# A nanobody against a plasmid stabilization protein

A helical tyrosine, part of an aromatic patch among charged side chains, marked the binding site on this plasmid stabilization protein from the Parcubacteria group.

Target sequence, possibly a single domain: MKIIFHRDFHKRYEKMRPSEQKRTDERIRIFQQNRSHPILNNHTLSYPYEGCRSINITGDLRAVFREIAPDVIRFIIAGTHAELYE

Starting nanobody, numbered sequentially rather than by an antibody scheme: QVQLVESGGGVVQTGDSLMLSCTVSGHTFSKYSAGWFRQTPRKQREFVAAIGGSSGVAIYGNSVKGRFTVSRDNAKNMVYLRMNSLKPEDTAVYFCAVRKRPILGSFEEEQYDYWGQGTQVTVSS

In silico complex, binder last:
Amino acid sequence: MKIIFHRDFHKRYEKMRPSEQKRTDERIRIFQQNRSHPILNNHTLSYPYEGCRSINITGDLRAVFREIAPDVIRFIIAGTHAELYE
Amino acid sequence: QVQLVESGGGVVQTGDSLMLSCTVSGHTFSKYSAGWFRQTPRKQREFVAAIGGSSGVAIYGNSVKGRFTVSRDNAKNMVYLRMNSLKPEDTAVYFCAVRKRPILGSFEEEQYDYWGQGTQVTVSS
Repeated sequence: MKIIFHRDFHKRYEKMRPSEQKRTDERIRIFQQNRSHPILNNHTLSYPYEGCRSINITGDLRAVFREIAPDVIRFIIAGTHAELYE
Repeated sequence: QVQLVESGGGVVQTGDSLMLSCTVSGHTFSKYSAGWFRQTPRKQREFVAAIGGSSGVAIYGNSVKGRFTVSRDNAKNMVYLRMNSLKPEDTAVYFCAVRKRPILGSFEEEQYDYWGQGTQVTVSS
């Protein structure tokens, strides 16, 4: 599995608290091993993120991604529920 | 513009331990994730370990999990690889590498931006 990060994901990650960065790295590691792991709550998204999926990081912090090619994942943005949906 | 220098390689016996060090030049080292790779004479570079920028989260290649530990000291701009229970199969040139993003991400070598010149580790039976 190949994982790439959109510039917007990098920007948000760099603003996370150290504990949130740690949890993000841990969840992405779990995702690489088993994208269906229950702790991730990996699920499809609807408007405005049609075609994307979400995994849980901590609290209401989420990572939004899509499969852009077979076994190639791009993480597009991270944010709290409020940040993603306003 | 980032320079990496590995040290601590050498010749050891099977079962020995060894610690490799990597000095990373530049500012804001915590904004880089770091990794260790190794290459044998058969020319395949193998992922060994990686560690996130400020998160300290580590991942390991299957062949070294449970035996090797990656760590970092952001104040000293250092990355370490402690290798325990060394086997002849661990004989390789070991490279440290960094990526311009603190997020751990994946472990493909093409995602690393700067590389050291490598240090030889030889494990005799």

The nanobody's CDR3 reached the target's Y13 and the neighboring F5 and F9, while CDR2 lay along the helix carrying K22, D25 and R29. Each mutant was compared with the parent sequence, the best design up to that point. All structures and effects came from a prediction model, and real binding may differ.

## F107H

The nanobody's F107, in CDR3, only grazed the target's Q32. Histidine was predicted to be deleterious, and the model found no reliable pose. So faint a contact did not explain the loss.

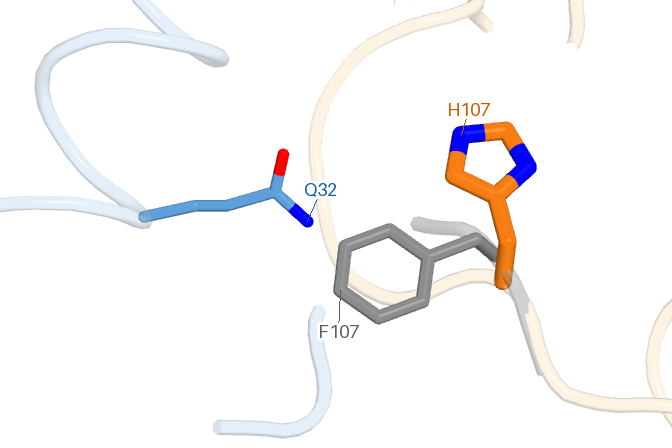
F107H overlaid on the parent's pose near Q32, with the old side chain gray, the new one orange and target residues blue. Dashes in these pictures mark polar contacts in a single prediction; the description keeps to bonds found in a majority of the models.

## E108M

E108, in CDR3, rested against the target's K2. With methionine, the nanobody was less likely to bind, by the model. Its placement became uncertain, perhaps because a negative charge beside the lysine had been removed.

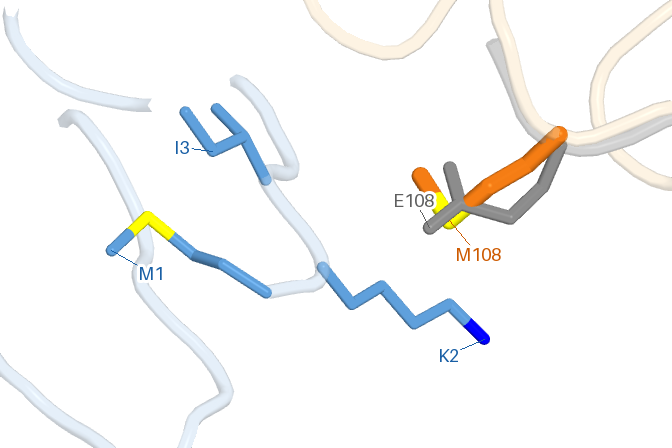
E108M on the parent's pose, with the target's M1, K2 and I3.

## V57N

In CDR2, V57 lay against the target's K22, D25 and E26. The model rated asparagine deleterious and could not settle on a complex. Even charged residues have nonpolar stems, which valine may have covered better than an amide could.

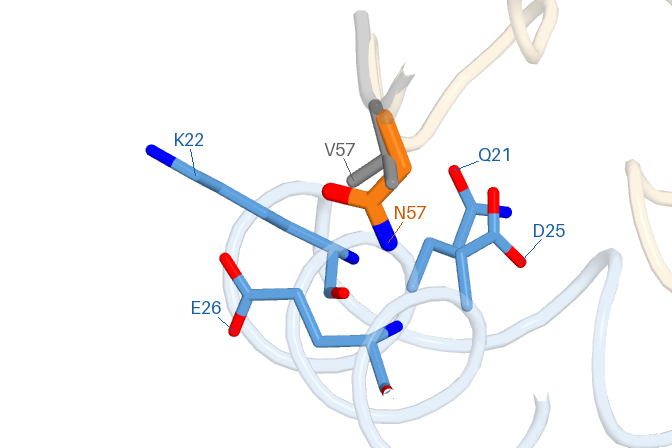
V57N on the parent's pose, with the target's Q21, K22, D25 and E26.

## A58L

The adjacent A58 brushed the target's R29. Leucine made binding less likely, by the model. No dependable pose emerged, and the contacts offered no clear cause.

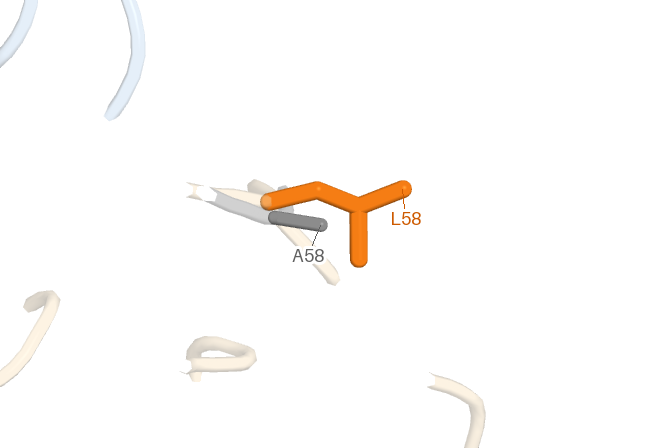
A58L on the parent's pose, with no target residue close enough to draw.

## R101I, I103L and G105D

In CDR3, R101 leaned on the target's H10, I103 nestled among F5, F9, Y13 and I28, and the G105 backbone hydrogen-bonded to Q32. Together, these edits were predicted to be deleterious. The pose became uncertain, but with charge, branching and backbone freedom all altered, no single edit could be blamed.

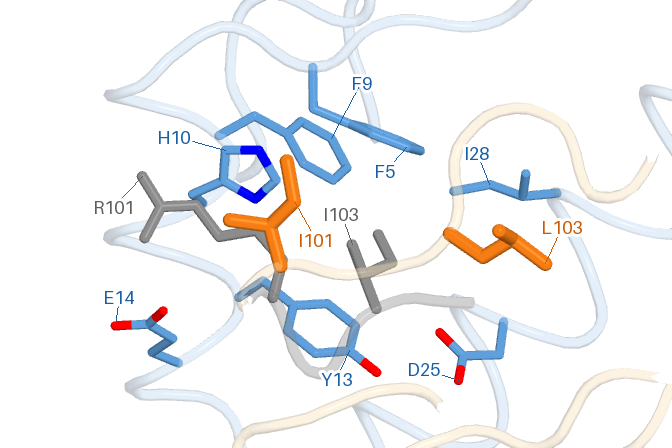
I103L and R101I on the parent's pose, with target residues including F5, F9, H10 and Y13.

## I103K

Here lysine alone replaced I103, which contacted the target's F5, F9, Y13 and I28. The predicted effect was deleterious, with no convincing complex. Burying a charge among hydrophobic side chains was probably costly.

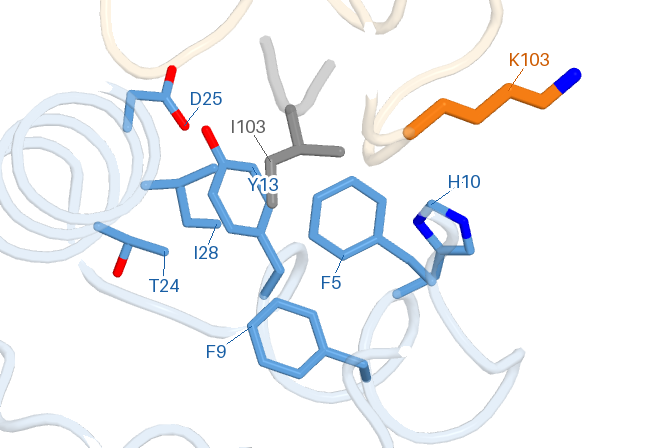
I103K on the parent's pose, with target residues including F5, F9, Y13 and I28.

## L104E

L104, in CDR3, sat against the target's D25. The glutamate mutant was less likely to bind, by the model, and lacked a reliable pose. Repulsion between neighboring carboxylates was a plausible contributor.

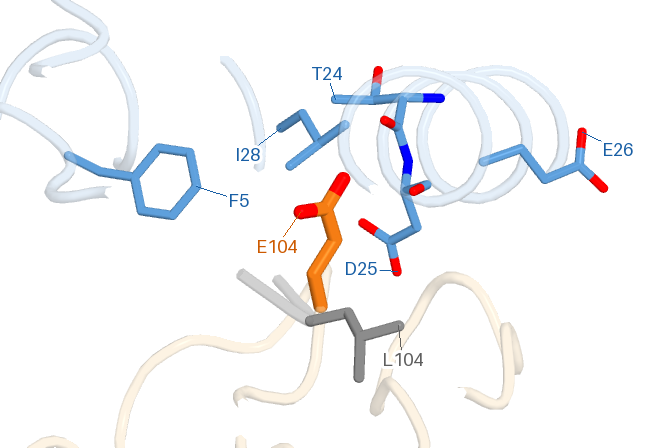
L104E on the parent's pose, with target residues including D25, E26 and I28.

## L104Y

Tyrosine was next to replace L104 beside the target's D25. It too was predicted to be deleterious, leaving the docking unresolved. Since an acid and a bulky ring both fared poorly, leucine's size and aliphatic shape may have mattered.

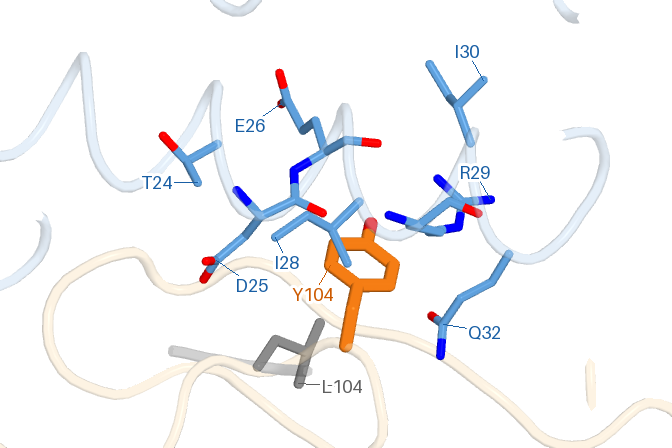
L104Y on the parent's pose, with target residues including D25, I28 and R29.

## T28S

The nanobody's T28, in CDR1, had no lasting contact with the target. Serine was predicted to be beneficial and entered the parent sequence. It also stayed off the target, but F107 now rested more fully on the target's Q32, suggesting an indirect effect.

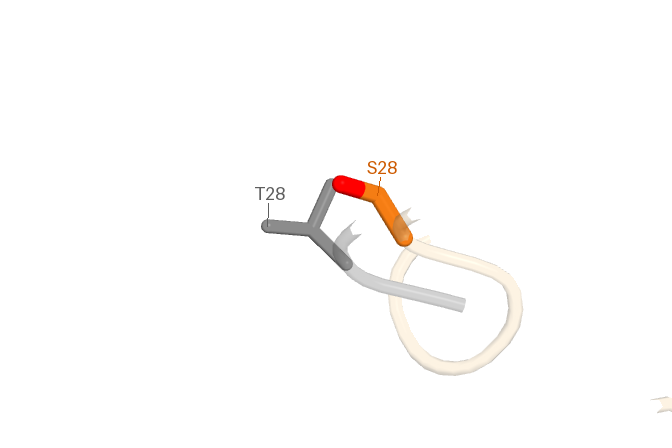
T28S, with no target residue close enough to draw.

## S33P

S33, also in CDR1, likewise made no persistent target contact. Proline left the nanobody more likely to bind, by the model, and was kept. It added no contact of its own. Proline restricts the backbone and might have steadied the loop, although the contacts could not show this.

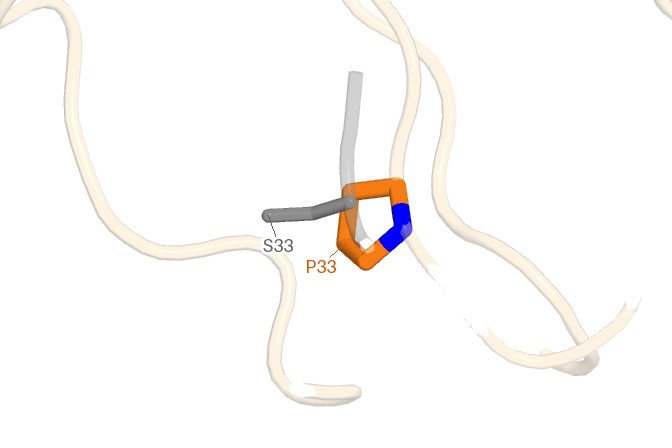
S33P, with no target residue within drawing range.

## V57R, I59W and I103L

In the current parent, V57 touched the target's D25, E26 and R29, I59 touched R29, and I103 met F5, F9 and Y13. This combination was predicted to be strongly deleterious and gave no trustworthy pose. Larger side chains may have crowded CDR2 against the helix, but their effects could not be separated from that of I103L.

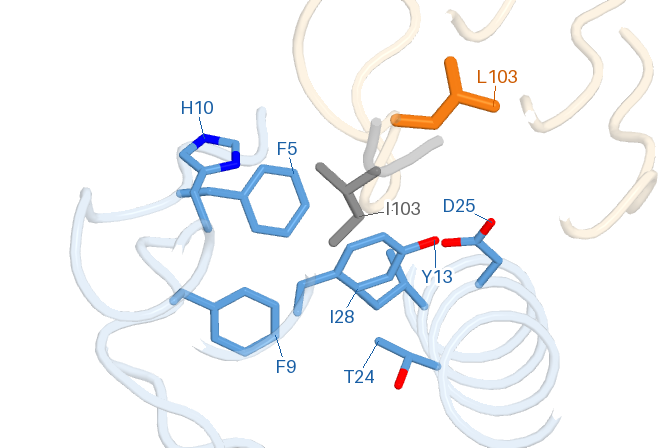
I103L on the parent's pose, with target residues including F5, F9 and Y13.

## I103V

This edit trimmed a carbon from I103, which lay against the target's F5, F9 and Y13. By the model, the mutant was less likely to bind. Valine retained F5 and Y13 but no longer reached F9, so it probably filled the patch less completely.

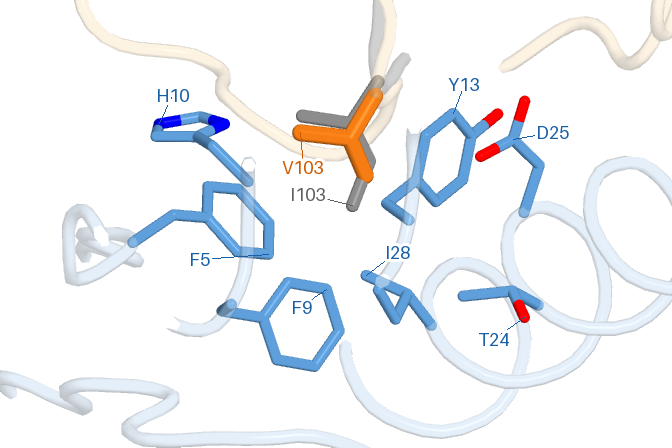
I103V, with target residues including F5, F9, Y13 and I28.

## P102L

P102, in CDR3, lay across the target's Y13 and E14. The prediction for leucine was beneficial, and it joined the parent sequence. Its partners were unchanged, so the gain may have come from a longer side chain covering them better, or from a freer backbone.

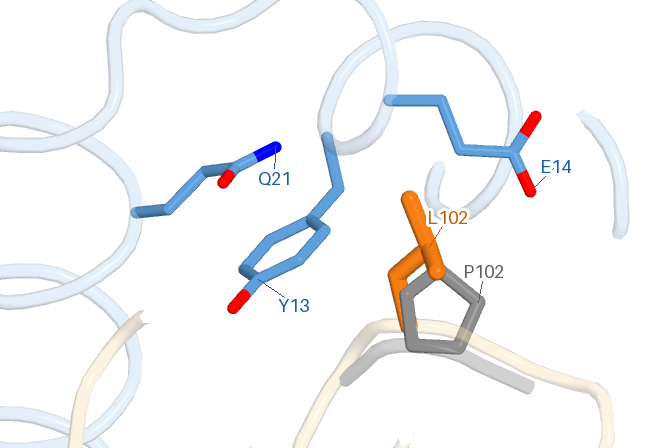
P102L, with the target's Y13, E14 and Q21.

## S54T, R99K, L102K and I103V

In CDR2, S54 hydrogen-bonded to the target's Q21. In CDR3, R99 skimmed H10, L102 contacted Y13 and E14, and I103 contacted F5, F9 and Y13. The mutant was more likely to bind, by the model, and all four edits were carried forward.

T54 traded the hydrogen bond for contact with the target's P18, and K99 had no stable partner. K102 stayed on Y13 and E14, where its positive charge may have suited the glutamate. V103 again fell short of F9. Because I103V alone had been unfavorable, the other edits may have offset or altered its effect.

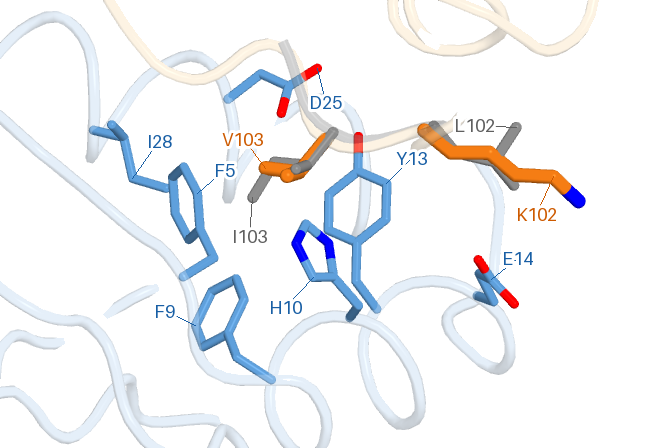
I103V and L102K, with target residues including F5, F9, Y13 and E14.

## T54M, S55T, L104S and G105E

The nanobody's T54 touched the target's P18, while S55 lay against K22 and D25 and hydrogen-bonded to the latter. L104 met D25 through both packing and a backbone hydrogen bond, and G105 lightly touched F5 and I28. Changing all four made binding far less likely, by the model, and no credible pose remained. Disturbing both loops around D25 may have been responsible, though no edit was isolated.

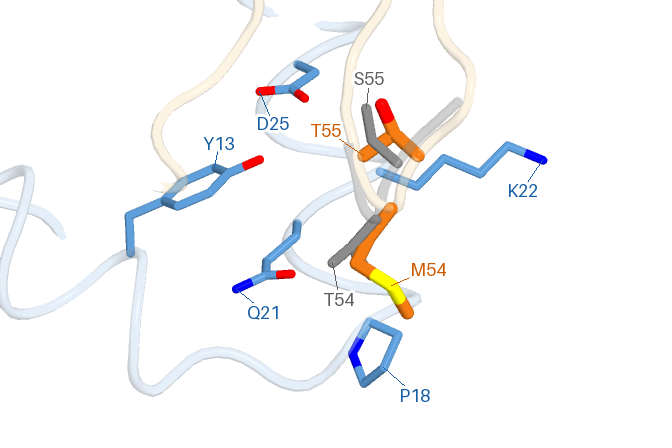
S55T and T54M on the parent's pose, with target residues including P18, K22 and D25.

## K102N

K102 spanned the target's Y13 and E14. Asparagine was predicted to be strongly deleterious. It touched only Y13, and the nanobody's R101 lost its salt bridge with E14, although the G105 backbone gained a hydrogen bond to Q32. Proline, leucine and lysine had all contacted E14, so losing hold of that residue seemed a likelier cause than losing charge alone.

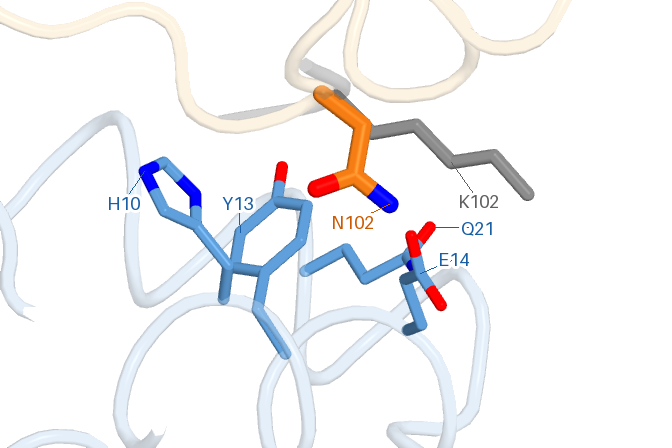
K102N, with the target's H10, Y13, E14 and Q21.

## K102Q, S106G and F107N

K102 contacted the target's Y13 and E14, S106 rested on I3 and hydrogen-bonded to Q32, and F107 leaned on Q32. The model judged this set beneficial, and it became the parent sequence.

Q102, a methylene longer than asparagine, kept both Y13 and E14, supporting the idea that reach mattered more than charge. G106 only grazed I3, F5 and Q32, and N107 only grazed Q32. These lighter contacts did not explain the gain, and credit belonged to the set as a whole.

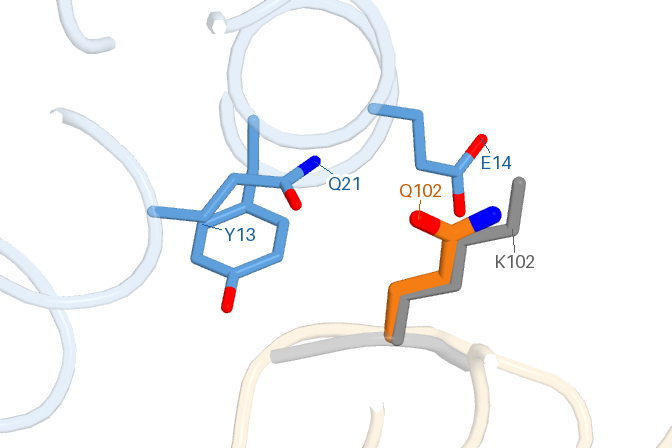
K102Q, with the target's Y13, E14 and Q21.

## G106R

The nanobody's G106 made glancing contact with the target's I3, F5 and Q32. With arginine, binding was much less likely, by the model, and the complex was poorly defined. Serine and glycine had both fitted here, so arginine was probably too large for the space beside the target's strand.

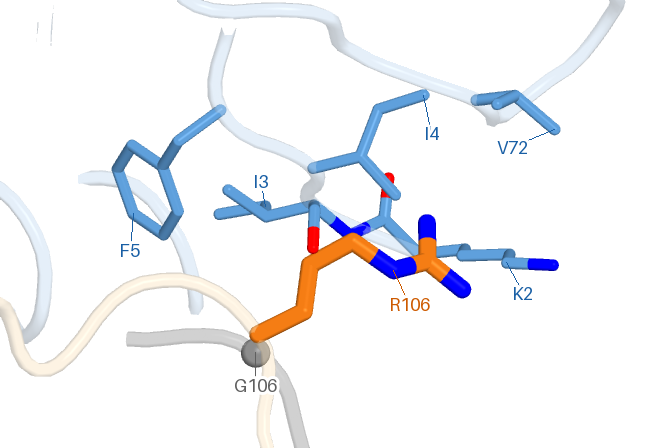
G106R on the parent's pose, with target residues including K2, I3, I4 and F5.

## R101K

R101 lay against the target's H10 and formed a salt bridge with E14. Lysine was predicted to be neutral, and the parent sequence kept arginine. K101 retained H10 but lacked the salt bridge, suggesting that this ion pair was not essential by itself.

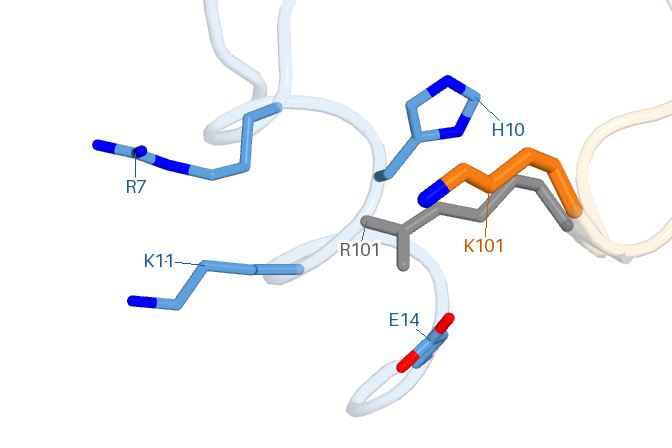
R101K, with the target's R7, H10, K11 and E14.

## What the predictions favor

The best design carried T28S, S33P, S54T, R99K, P102Q, I103V, S106G and F107N. It had a confidently modelled interface and was far more likely to bind than the starting nanobody, by the model.

Final sequence: QVQLVESGGGVVQTGDSLMLSCTVSGHSFSKYPAGWFRQTPRKQREFVAAIGGTSGVAIYGNSVKGRFTVSRDNAKNMVYLRMNSLKPEDTAVYFCAVKKRQVLGGNEEEQYDYWGQGTQVTVSS

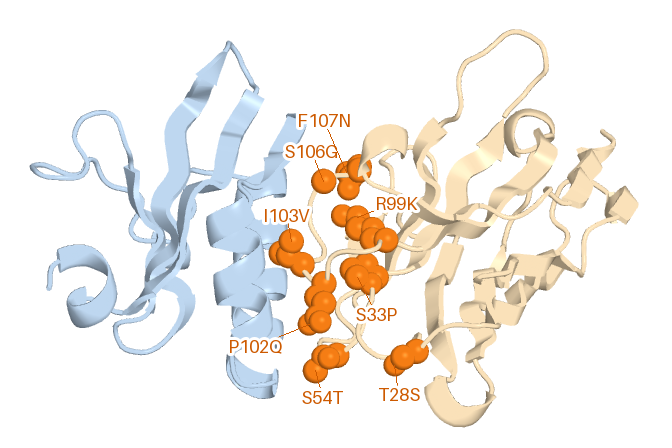
The final complex, with the target pale blue, the nanobody pale orange and side chains that differ from the start as orange spheres.

In CDR3, the predictions favored a β-branched hydrophobic residue at 103 against the target's F5 and Y13. The final design had valine, although isoleucine did better in a direct comparison. Position 102 appeared to need contact with both Y13 and E14, which leucine, lysine and glutamine supplied. Either arginine or lysine at 101 suited the target's H10. Leucine at 104 beside D25, a small residue at 106 and glutamate at 108 beside K2 were also preferred, while Q111 hydrogen-bonded to the target's I3 backbone.

In CDR2, the modelled interface relied on T54 against the target's P18, S55 hydrogen-bonding to D25, and compact aliphatic residues at 57 to 59 along the helix, around R29. Away from the interface, serine at 28 and proline at 33 in CDR1 were favored.

The predictions argued against lysine at 103, asparagine at 57 or 102, glutamate or tyrosine at 104, methionine at 108, histidine at 107, and added bulk at 58 or 106.